# Mutational analysis of a minibinder against a Bacteroidota short-chain dehydrogenase

Target, a short-chain dehydrogenase from Bacteroidota: MKTIFYITGGSRGIGKALVESALKTNNYFVYGISREQSVEHERYKHVALDLSNTNTLNELELPFDAEANKVVLINNAGMLGKVSPFGRQDNESIIKTHTINAIAPAVLSNWIIKKYSDTATQIVILNVSSGAARYPVAGWGNYCSSKASVDMLSKVIALENSNGKVKVFAVAPGIVDTQMQTEIRQASPSDFSDLQRFKDYKKNGQLSDAQEVAENLMRIVNHPEKHQDTLLDVRKL

Starting minibinder, 74 residues: MKDPYEILKRLVDAYQNGDDEEYLQLLGEANQRLFSEEQNERVREGESEDEFVSTIEEILGELLEDPDFRKRLQ

Backbone model:
Amino acid sequence: MKTIFYITGGSRGIGKALVESALKTNNYFVYGISREQSVEHERYKHVALDLSNTNTLNELELPFDAEANKVVLINNAGMLGKVSPFGRQDNESIIKTHTINAIAPAVLSNWIIKKYSDTATQIVILNVSSGAARYPVAGWGNYCSSKASVDMLSKVIALENSNGKVKVFAVAPGIVDTQMQTEIRQASPSDFSDLQRFKDYKKNGQLSDAQEVAENLMRIVNHPEKHQDTLLDVRKL
Amino acid sequence: MKDPYEILKRLVDAYQNGDDEEYLQLLGEANQRLFSEEQNERVREGESEDEFVSTIEEILGELLEDPDFRKRLQ
Repeated sequence: MKTIFYITGGSRGIGKALVESALKTNNYFVYGISREQSVEHERYKHVALDLSNTNTLNELELPFDAEANKVVLINNAGMLGKVSPFGRQDNESIIKTHTINAIAPAVLSNWIIKKYSDTATQIVILNVSSGAARYPVAGWGNYCSSKASVDMLSKVIALENSNGKVKVFAVAPGIVDTQMQTEIRQASPSDFSDLQRFKDYKKNGQLSDAQEVAENLMRIVNHPEKHQDTLLDVRKL
Repeated sequence: MKDPYEILKRLVDAYQNGDDEEYLQLLGEANQRLFSEEQNERVREGESEDEFVSTIEEILGELLEDPDFRKRLQ
């Protein structure tokens, strides 16, 4: 039985790790939605889209596969936008950030549900959200508000699909985890050397962190029935 | 107004305590108060949260290596 993934922001970081993780399963096929291709695989096809272009979104067409039994949309693409208090913001940055972070996930979700509701037995939508969707970060108003919009959209789509055919999650992936945080907690705090050690720990751990986050997100989409809540936080699973 | 040294010290504490909310809020403060326009442009090039958070952390590490900035930390 064929499972089709649509993954935005799949060229680097967590997005690339998600693509690579999905491709480990022989009946998983991936459409990577990004400006540039970074993965080559016989079960991967690149879809070149600029998610900041409202004309492209208004006329959105993606490859459709009537043979797909399960369809998974992962909205991972996002941008921070201009960092400034409101009153000093740039209107084009406000518009672009909301377009990429909120409008594109809405348009993609709408297209997936419209195209696959009559052919697929299950649709899973996973929106990569943020802690910044759930508590304010000064200077990040465009990011915070656009991610909060995705959280609310996810709750609305889940409410509309209580029969379970369409499962929607907004997942905060958490800040980098685990082995590095344990090592830092054991270290003696000092003014200057702690910051250098923090830099070294983050640098040394970056690759494994993206793979670990991707594995956690894949576990959610592979077993959506195990999760009753729409808003999830990887650190609390 | 917050001292750049204090922001960095609190960032390490938040990371050590696993306090994700405080950590992100301190990254936002560093963005606004410590970074040049060129550094903020680098941050805006990120195409996902993990990318721009990683860029912010890299820039903080670069500031640690800056002799003028390190003088202010001591």

The site combined several target loops, including those carrying R12, G78 to V83 and Y135 to W140, with a largely helical region from M180 to Q206. Binder helix 1 lay against the latter region, helix 2 ran along the Y135 loop, and helix 4 reached from R12 and Y143 across to L195. All structures were predicted, and every effect on binding was a computational judgement of the modelled interface, with nothing measured. Each variant was built on the best design so far, termed the incumbent, and compared with it.

## Polar residues of helices 2 and 4

With E21V, predicted binding went down. The binder's E21 had rested against target Y135 and shared a hydrogen bond with it involving the backbone. Valine still touched the ring, but that bond was lost, as were the contacts of binder D20 and L24 with Y135. A β-branched residue, poorly suited to a helix, may have unsettled this stretch.

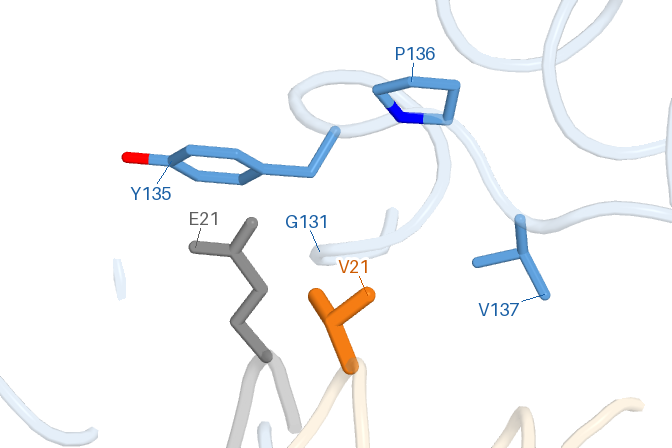
E21V beside target Y135, P136 and V137, with the old side chain gray, the new one orange and target residues blue. Dashes in these pictures mark polar contacts in a single prediction; the text goes by what most predictions agree on, which may be fewer bonds.

Taken alone, the E57I variant was predicted to bind about as tightly as the incumbent, and it was not retained. In helix 4, glutamate had packed against target F198 and K202 and formed a salt bridge with the lysine, whereas isoleucine turned to M180. Binder helix 1 gained contacts with target Q181, I184 and R185 while helix 2 lost some with Y135 and I175, so the gains and losses may have cancelled.

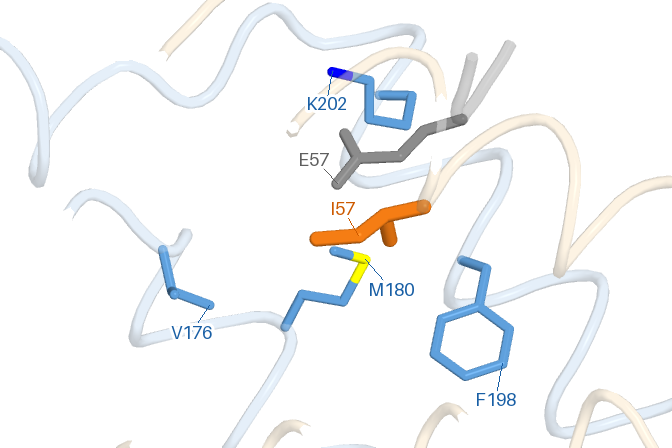
E57I with target V176, M180, F198 and K202.

For D20N/E49H, the predicted outlook was strongly negative. Binder D20 had formed a salt bridge with target R235, and E49, at the start of helix 4, had hydrogen-bonded to target S130 and Y143. The variant could not be placed reliably on the target. Both mutations removed a carboxylate from a polar partner, but their effects could not be separated.

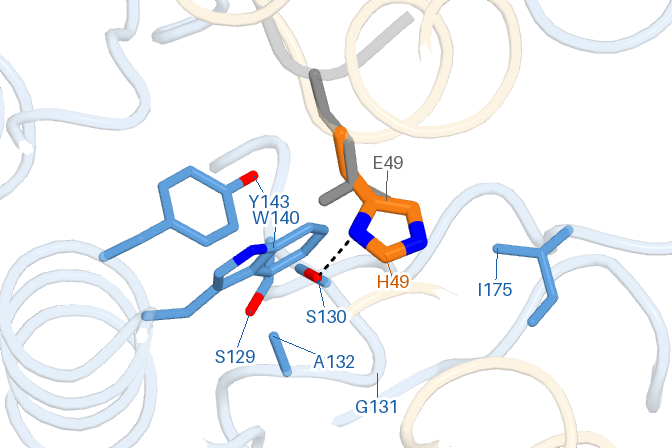
E49H among target residues including S130, W140 and Y143.

When E21W/E47N was introduced, predicted affinity fell. The first mutation put a bulky indole beside target Y135, and the second removed the charge through which binder loop residue E47 paired with target R12. No dependable binding geometry emerged, so either change could have been responsible.

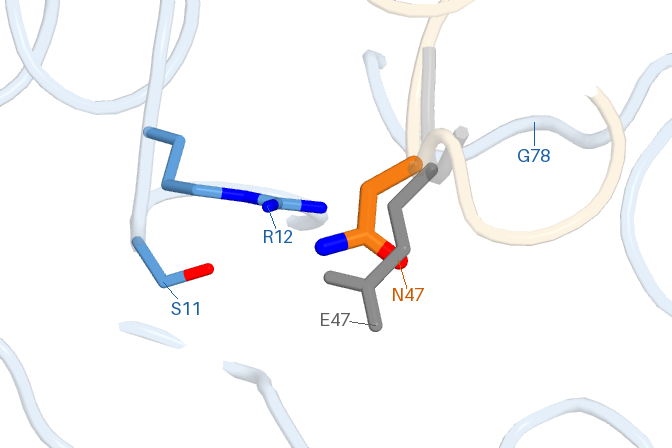
E47N near target S11, R12 and G78.

## Contacts along helices 1, 2 and 4

Modelled binding also went down with Y5F/F52V/E65A. Binder Y5 had hydrogen-bonded to target D191, F52 had nestled among target L80, W140 and Y143, and E65 had paired with target K199. The mutations removed a hydroxyl, an aromatic ring and a charge, respectively, and left the binder's position uncertain. A cavity left by the small valine was one plausible cause.

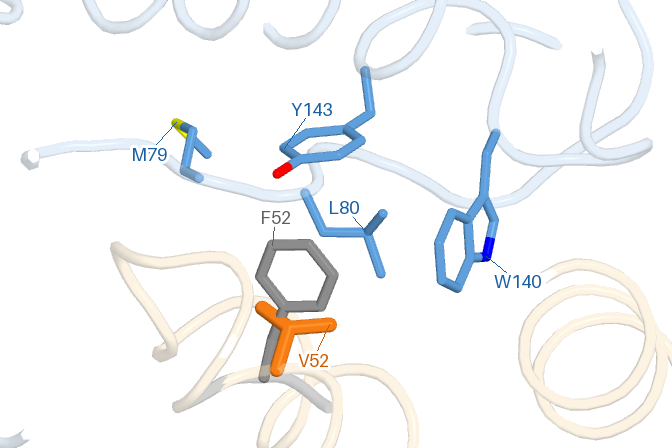
F52V, with the variant laid onto the earlier design's pose, beside target M79, L80, W140 and Y143.

The L64R/R70Y variant was expected to bind less tightly than the incumbent. Binder L64, late in helix 4, had lain against target L195, while R70 in helix 5 had no persistent partner. The resulting complex was too uncertain to interpret, although replacing a leucine–leucine contact with a charge seemed the likelier liability.

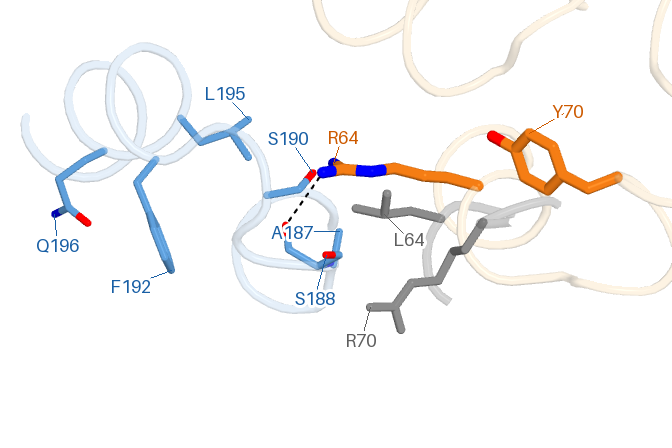
L64R/R70Y with nearby target residues including F192, L195 and Q196.

The computed outlook for N31A was negative. This helix 2 asparagine had touched target V83 and hydrogen-bonded to W140, and alanine maintained neither interaction. Binder L27 also lost W140, and Q32 lost target A138 and G139, suggesting that the amide helped to seat this part of the helix.

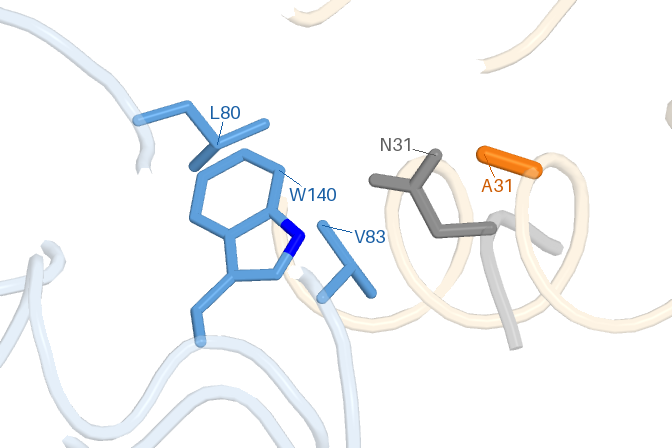
N31A facing target L80, V83 and W140.

When Q16R/Q32L/N40Q was introduced, predicted affinity rose, and this variant became the incumbent. In helix 1, R16 kept the glutamine's contacts with target I184 and R185, and extended to hydrogen-bond with the backbone of I184 and A187, pack on P189 and form a salt bridge with D194. In helix 2, L32 gave up a hydrogen bond to the backbone of target A138 but spread across V83, S84, P85, A138 and G139. Q40 in helix 3 only grazed target V83. The arginine's reach and the leucine's nonpolar surface both offered explanations, though neither was tested alone.

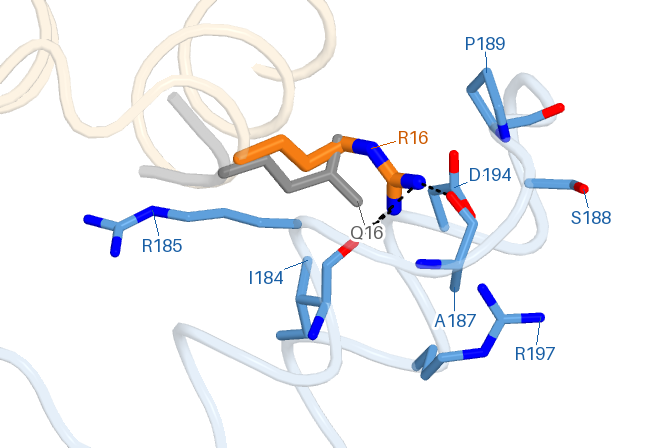
Q16R with target residues including I184, R185, A187, P189 and D194.

## The R12 region and the flanking helices

With G46Q/E51Q, predicted binding went down. Binder loop position 46 remained on the fringe of target R12, G78 and M79. In helix 4, Q51 still packed on target R12, but a hydrogen bond replaced the glutamate's salt bridge. Weaker electrostatic attraction could explain the decline, as could the loss of a flexible loop glycine.

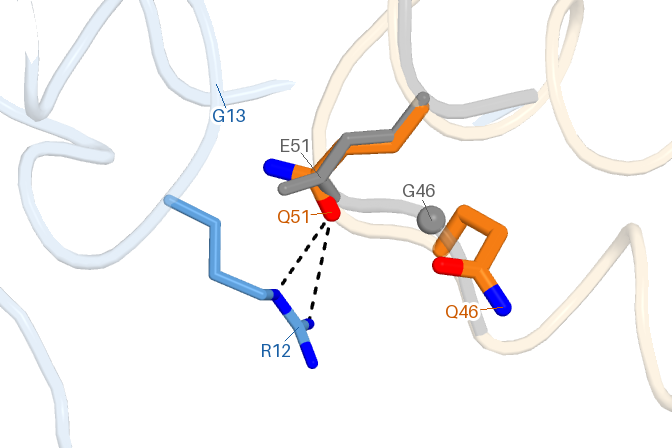
E51Q/G46Q near target R12 and G13.

Taken alone, L24R was predicted to bind far less tightly than the incumbent. The helix 2 leucine had sat among target A132, Y135, V137 and W140, and with arginine there the model found no convincing placement for the binder. This largely nonpolar pocket probably could not accommodate a long, charged side chain.

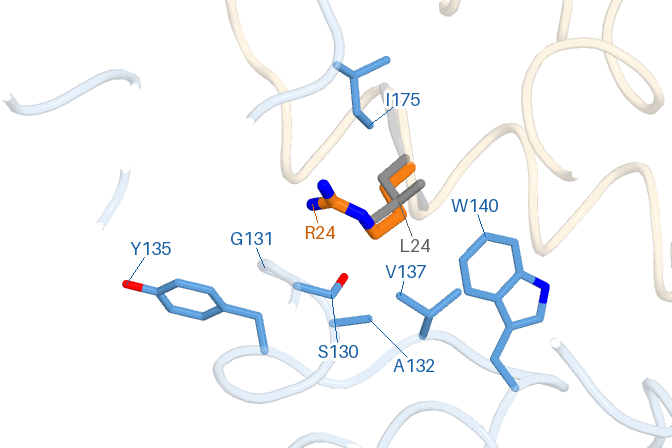
L24R amid target residues including A132, Y135, V137, W140 and I175.

For R44S/E57I, the predicted outlook was positive, and both mutations were carried forward. In helix 3, arginine had merely leaned on target G81, whereas the short serine hydrogen-bonded to its backbone. Binder position 57 exchanged contact with target K202 for nonpolar packing on M180 and F198, although binder K9 lost its salt bridge to target D191. The earlier neutral result for E57I pointed towards the serine, but it came from a different background, so the credit remained with the pair.

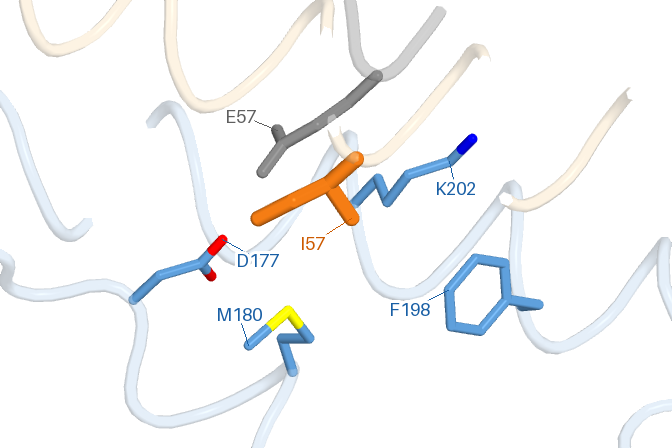
E57I with target D177, M180, F198 and K202.

When L32F/G46P/I59M was introduced, predicted affinity fell sharply. Binder F32 covered much the same target surface as leucine, with the addition of P85, and position 59 in helix 4 stayed clear of the target. P46 made only glancing contacts, as glycine had, but the adjacent binder E47 lost its packing and salt bridge with target R12. Proline may have distorted the loop, although its effect was not isolated.

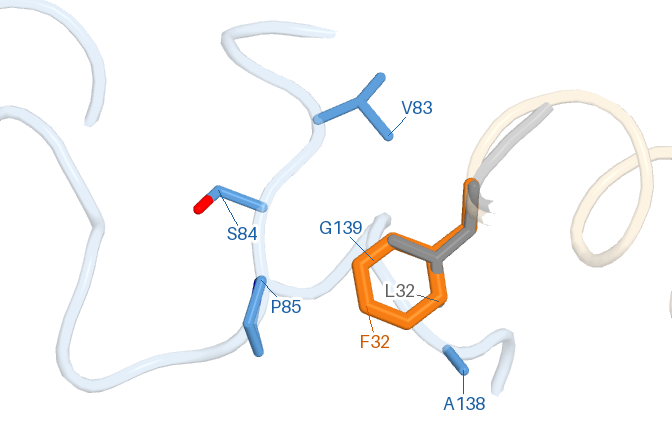
L32F against target V83, S84, P85, A138 and G139.

## Helix 4 and the preceding loop

With I59V, predicted binding stayed essentially level, and the incumbent was kept. Neither side chain had a lasting contact with the target, consistent with the small consequence of removing one carbon at this binder position.

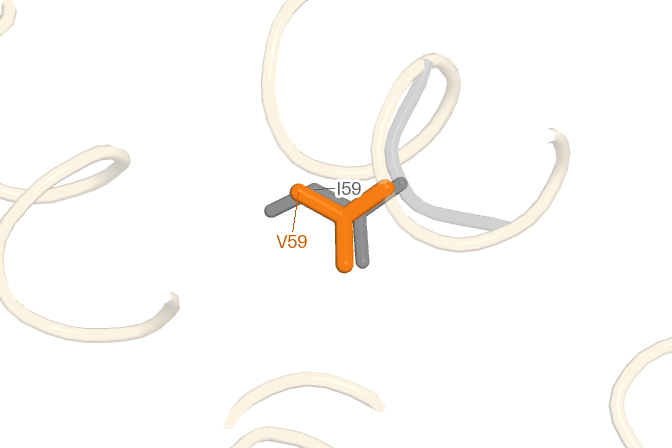
I59V, with no target residue close enough to be drawn.

The E47I/E58Q variant was likewise expected to bind about as tightly as the incumbent and was not adopted. Binder I47 still packed on target R12 but lost the salt bridge and a backbone hydrogen bond to G78, while Q58 in helix 4 newly touched target K202. The charge at position 47 therefore appeared dispensable here, perhaps because binder E51 remained available to the arginine.

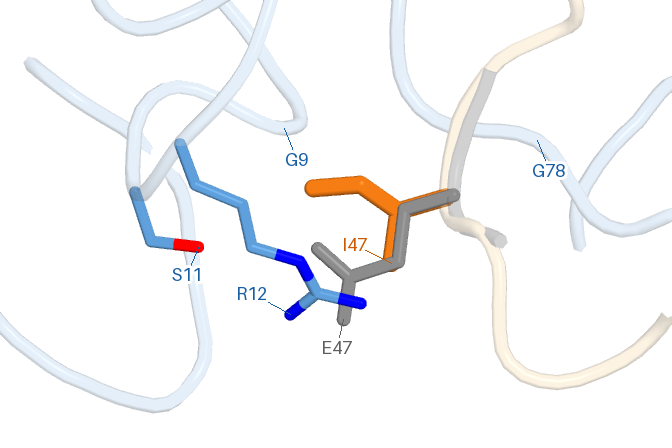
E47I beside target G9, S11, R12 and G78.

The computed outlook for E29K/G46R/E51L was negative. Binder position 29 in helix 2 had no steady partner before or after. R46 brought a positive charge close to target R12, while L51 abandoned the salt bridge and only brushed R12 and G13. Repulsion and lost charge pairing were both plausible causes. As with G46Q/E51Q, the glycine and glutamate were replaced together, leaving their separate importance unresolved.

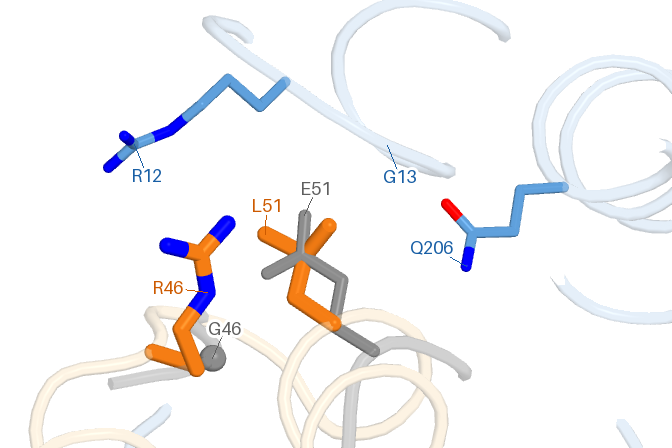
G46R/E51L near target R12, G13 and Q206.

When F52L/G61N was introduced, predicted affinity dropped steeply. Binder L52 kept target L80 and Y143 and exchanged M79 for W140, while position 61 in helix 4 went from skimming target L195 to packing on F198. Binder Q25 also lost its hydrogen bond to the backbone of target P136. These modest shifts did not explain the size of the decline, although leucine may have filled the space less well than an aromatic ring.

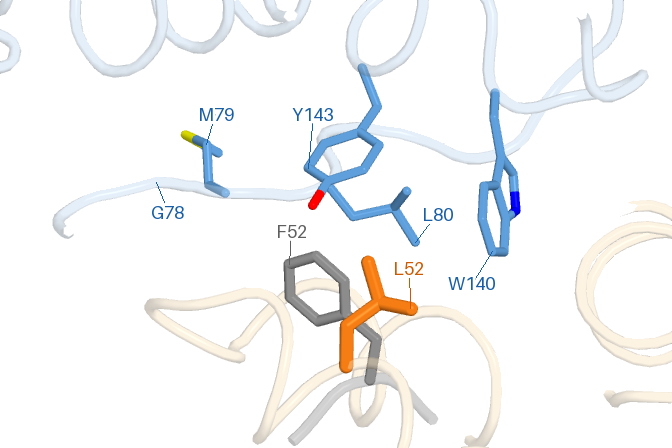
F52L among target G78, M79, L80, W140 and Y143.

## Helix 1 and the Y135 face

With Y5K, predicted binding went up, and the variant became the incumbent. The tyrosine, near the start of helix 1, had packed against target D191, but lysine formed no stable contact, even with that aspartate. Elsewhere, binder L24 gained packing on target Y135, V137 and W140, and V12 lost target I184. The local contacts did not account for the improvement, which may have reflected a small reseating of the binder.

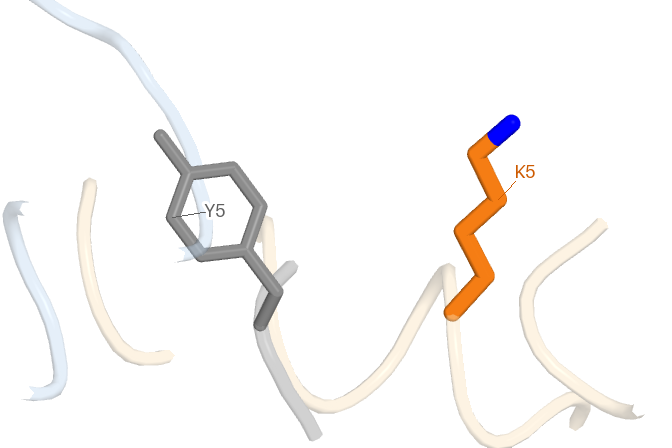
Y5K, with the old binder laid onto the new pose and no target residue close enough to be drawn.

The R16N/L24M/E49H variant was predicted to bind less tightly than the incumbent. Binder N16 contacted target R185 but lost I184, S188, P189 and the salt bridge to D194. M24 retained target Y135 and W140 while losing A132, V137 and I175, and H49 kept the hydrogen bond to target S130 but not that to Y143. All three positions gave up interactions, so none could be singled out.

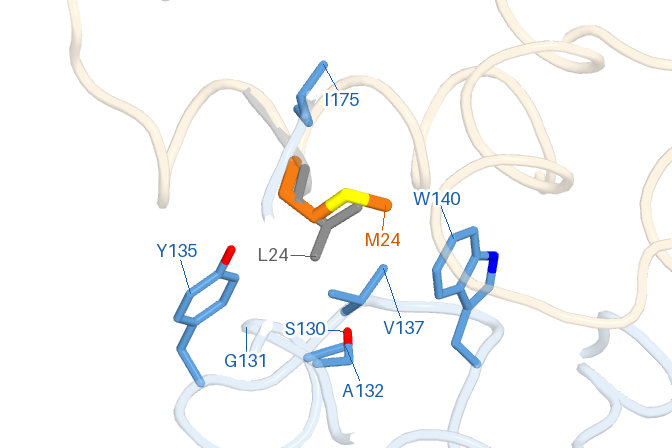
L24M amid target residues including A132, Y135, V137, W140 and I175.

## Requirements of the site

The best design overall carried Y5K/Q16R/Q32L/N40Q/R44S/E57I. It had a confidently modelled interface and was predicted to bind far better than the starting design.

Final sequence: MKDPKEILKRLVDAYRNGDDEEYLQLLGEANLRLFSEEQQERVSEGESEDEFVSTIIEILGELLEDPDFRKRLQ

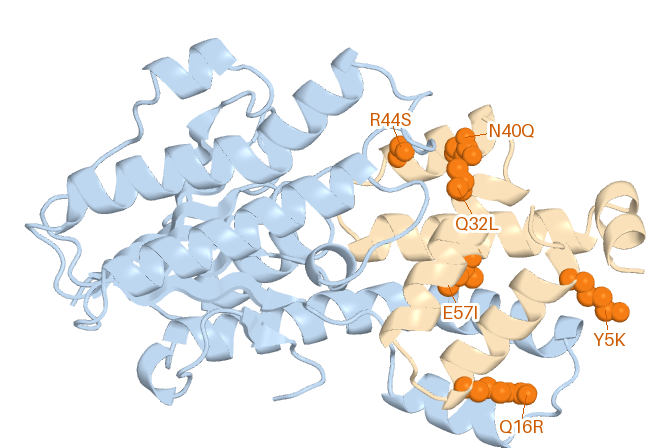
The final complex, with the target pale blue, the binder pale orange and side chains that differ from the start as orange spheres.

The predictions favored close nonpolar packing, most clearly by binder L24 in the pocket formed by target A132, Y135, V137, W140 and I175. With less certainty, because the mutations came in groups, they favored an aromatic residue at binder position 52 against target M79, L80 and Y143, leucine at 32 over V83 and A138, and aliphatic residues at 57 and 64 against F198 and L195.

Around this packing, the favored polar residues matched their partners in charge and reach. Single mutations supported keeping binder E21 beside target Y135 and N31 beside V83. Grouped mutations supported R16 reaching target D194, S44 on the backbone of G81, D20 opposite R235, E49 between S130 and Y143, and E51 opposite R12. Binder position 5 did better with lysine than tyrosine, while 47 and 59 tolerated some substitution.

The changes to avoid on this evidence were arginine in the L24 pocket, valine at 21 and alanine at 31. More tentatively, the predictions argued against shrinking F52, placing a charge at 64, replacing the loop glycine at 46, or presenting positive charge to target R12.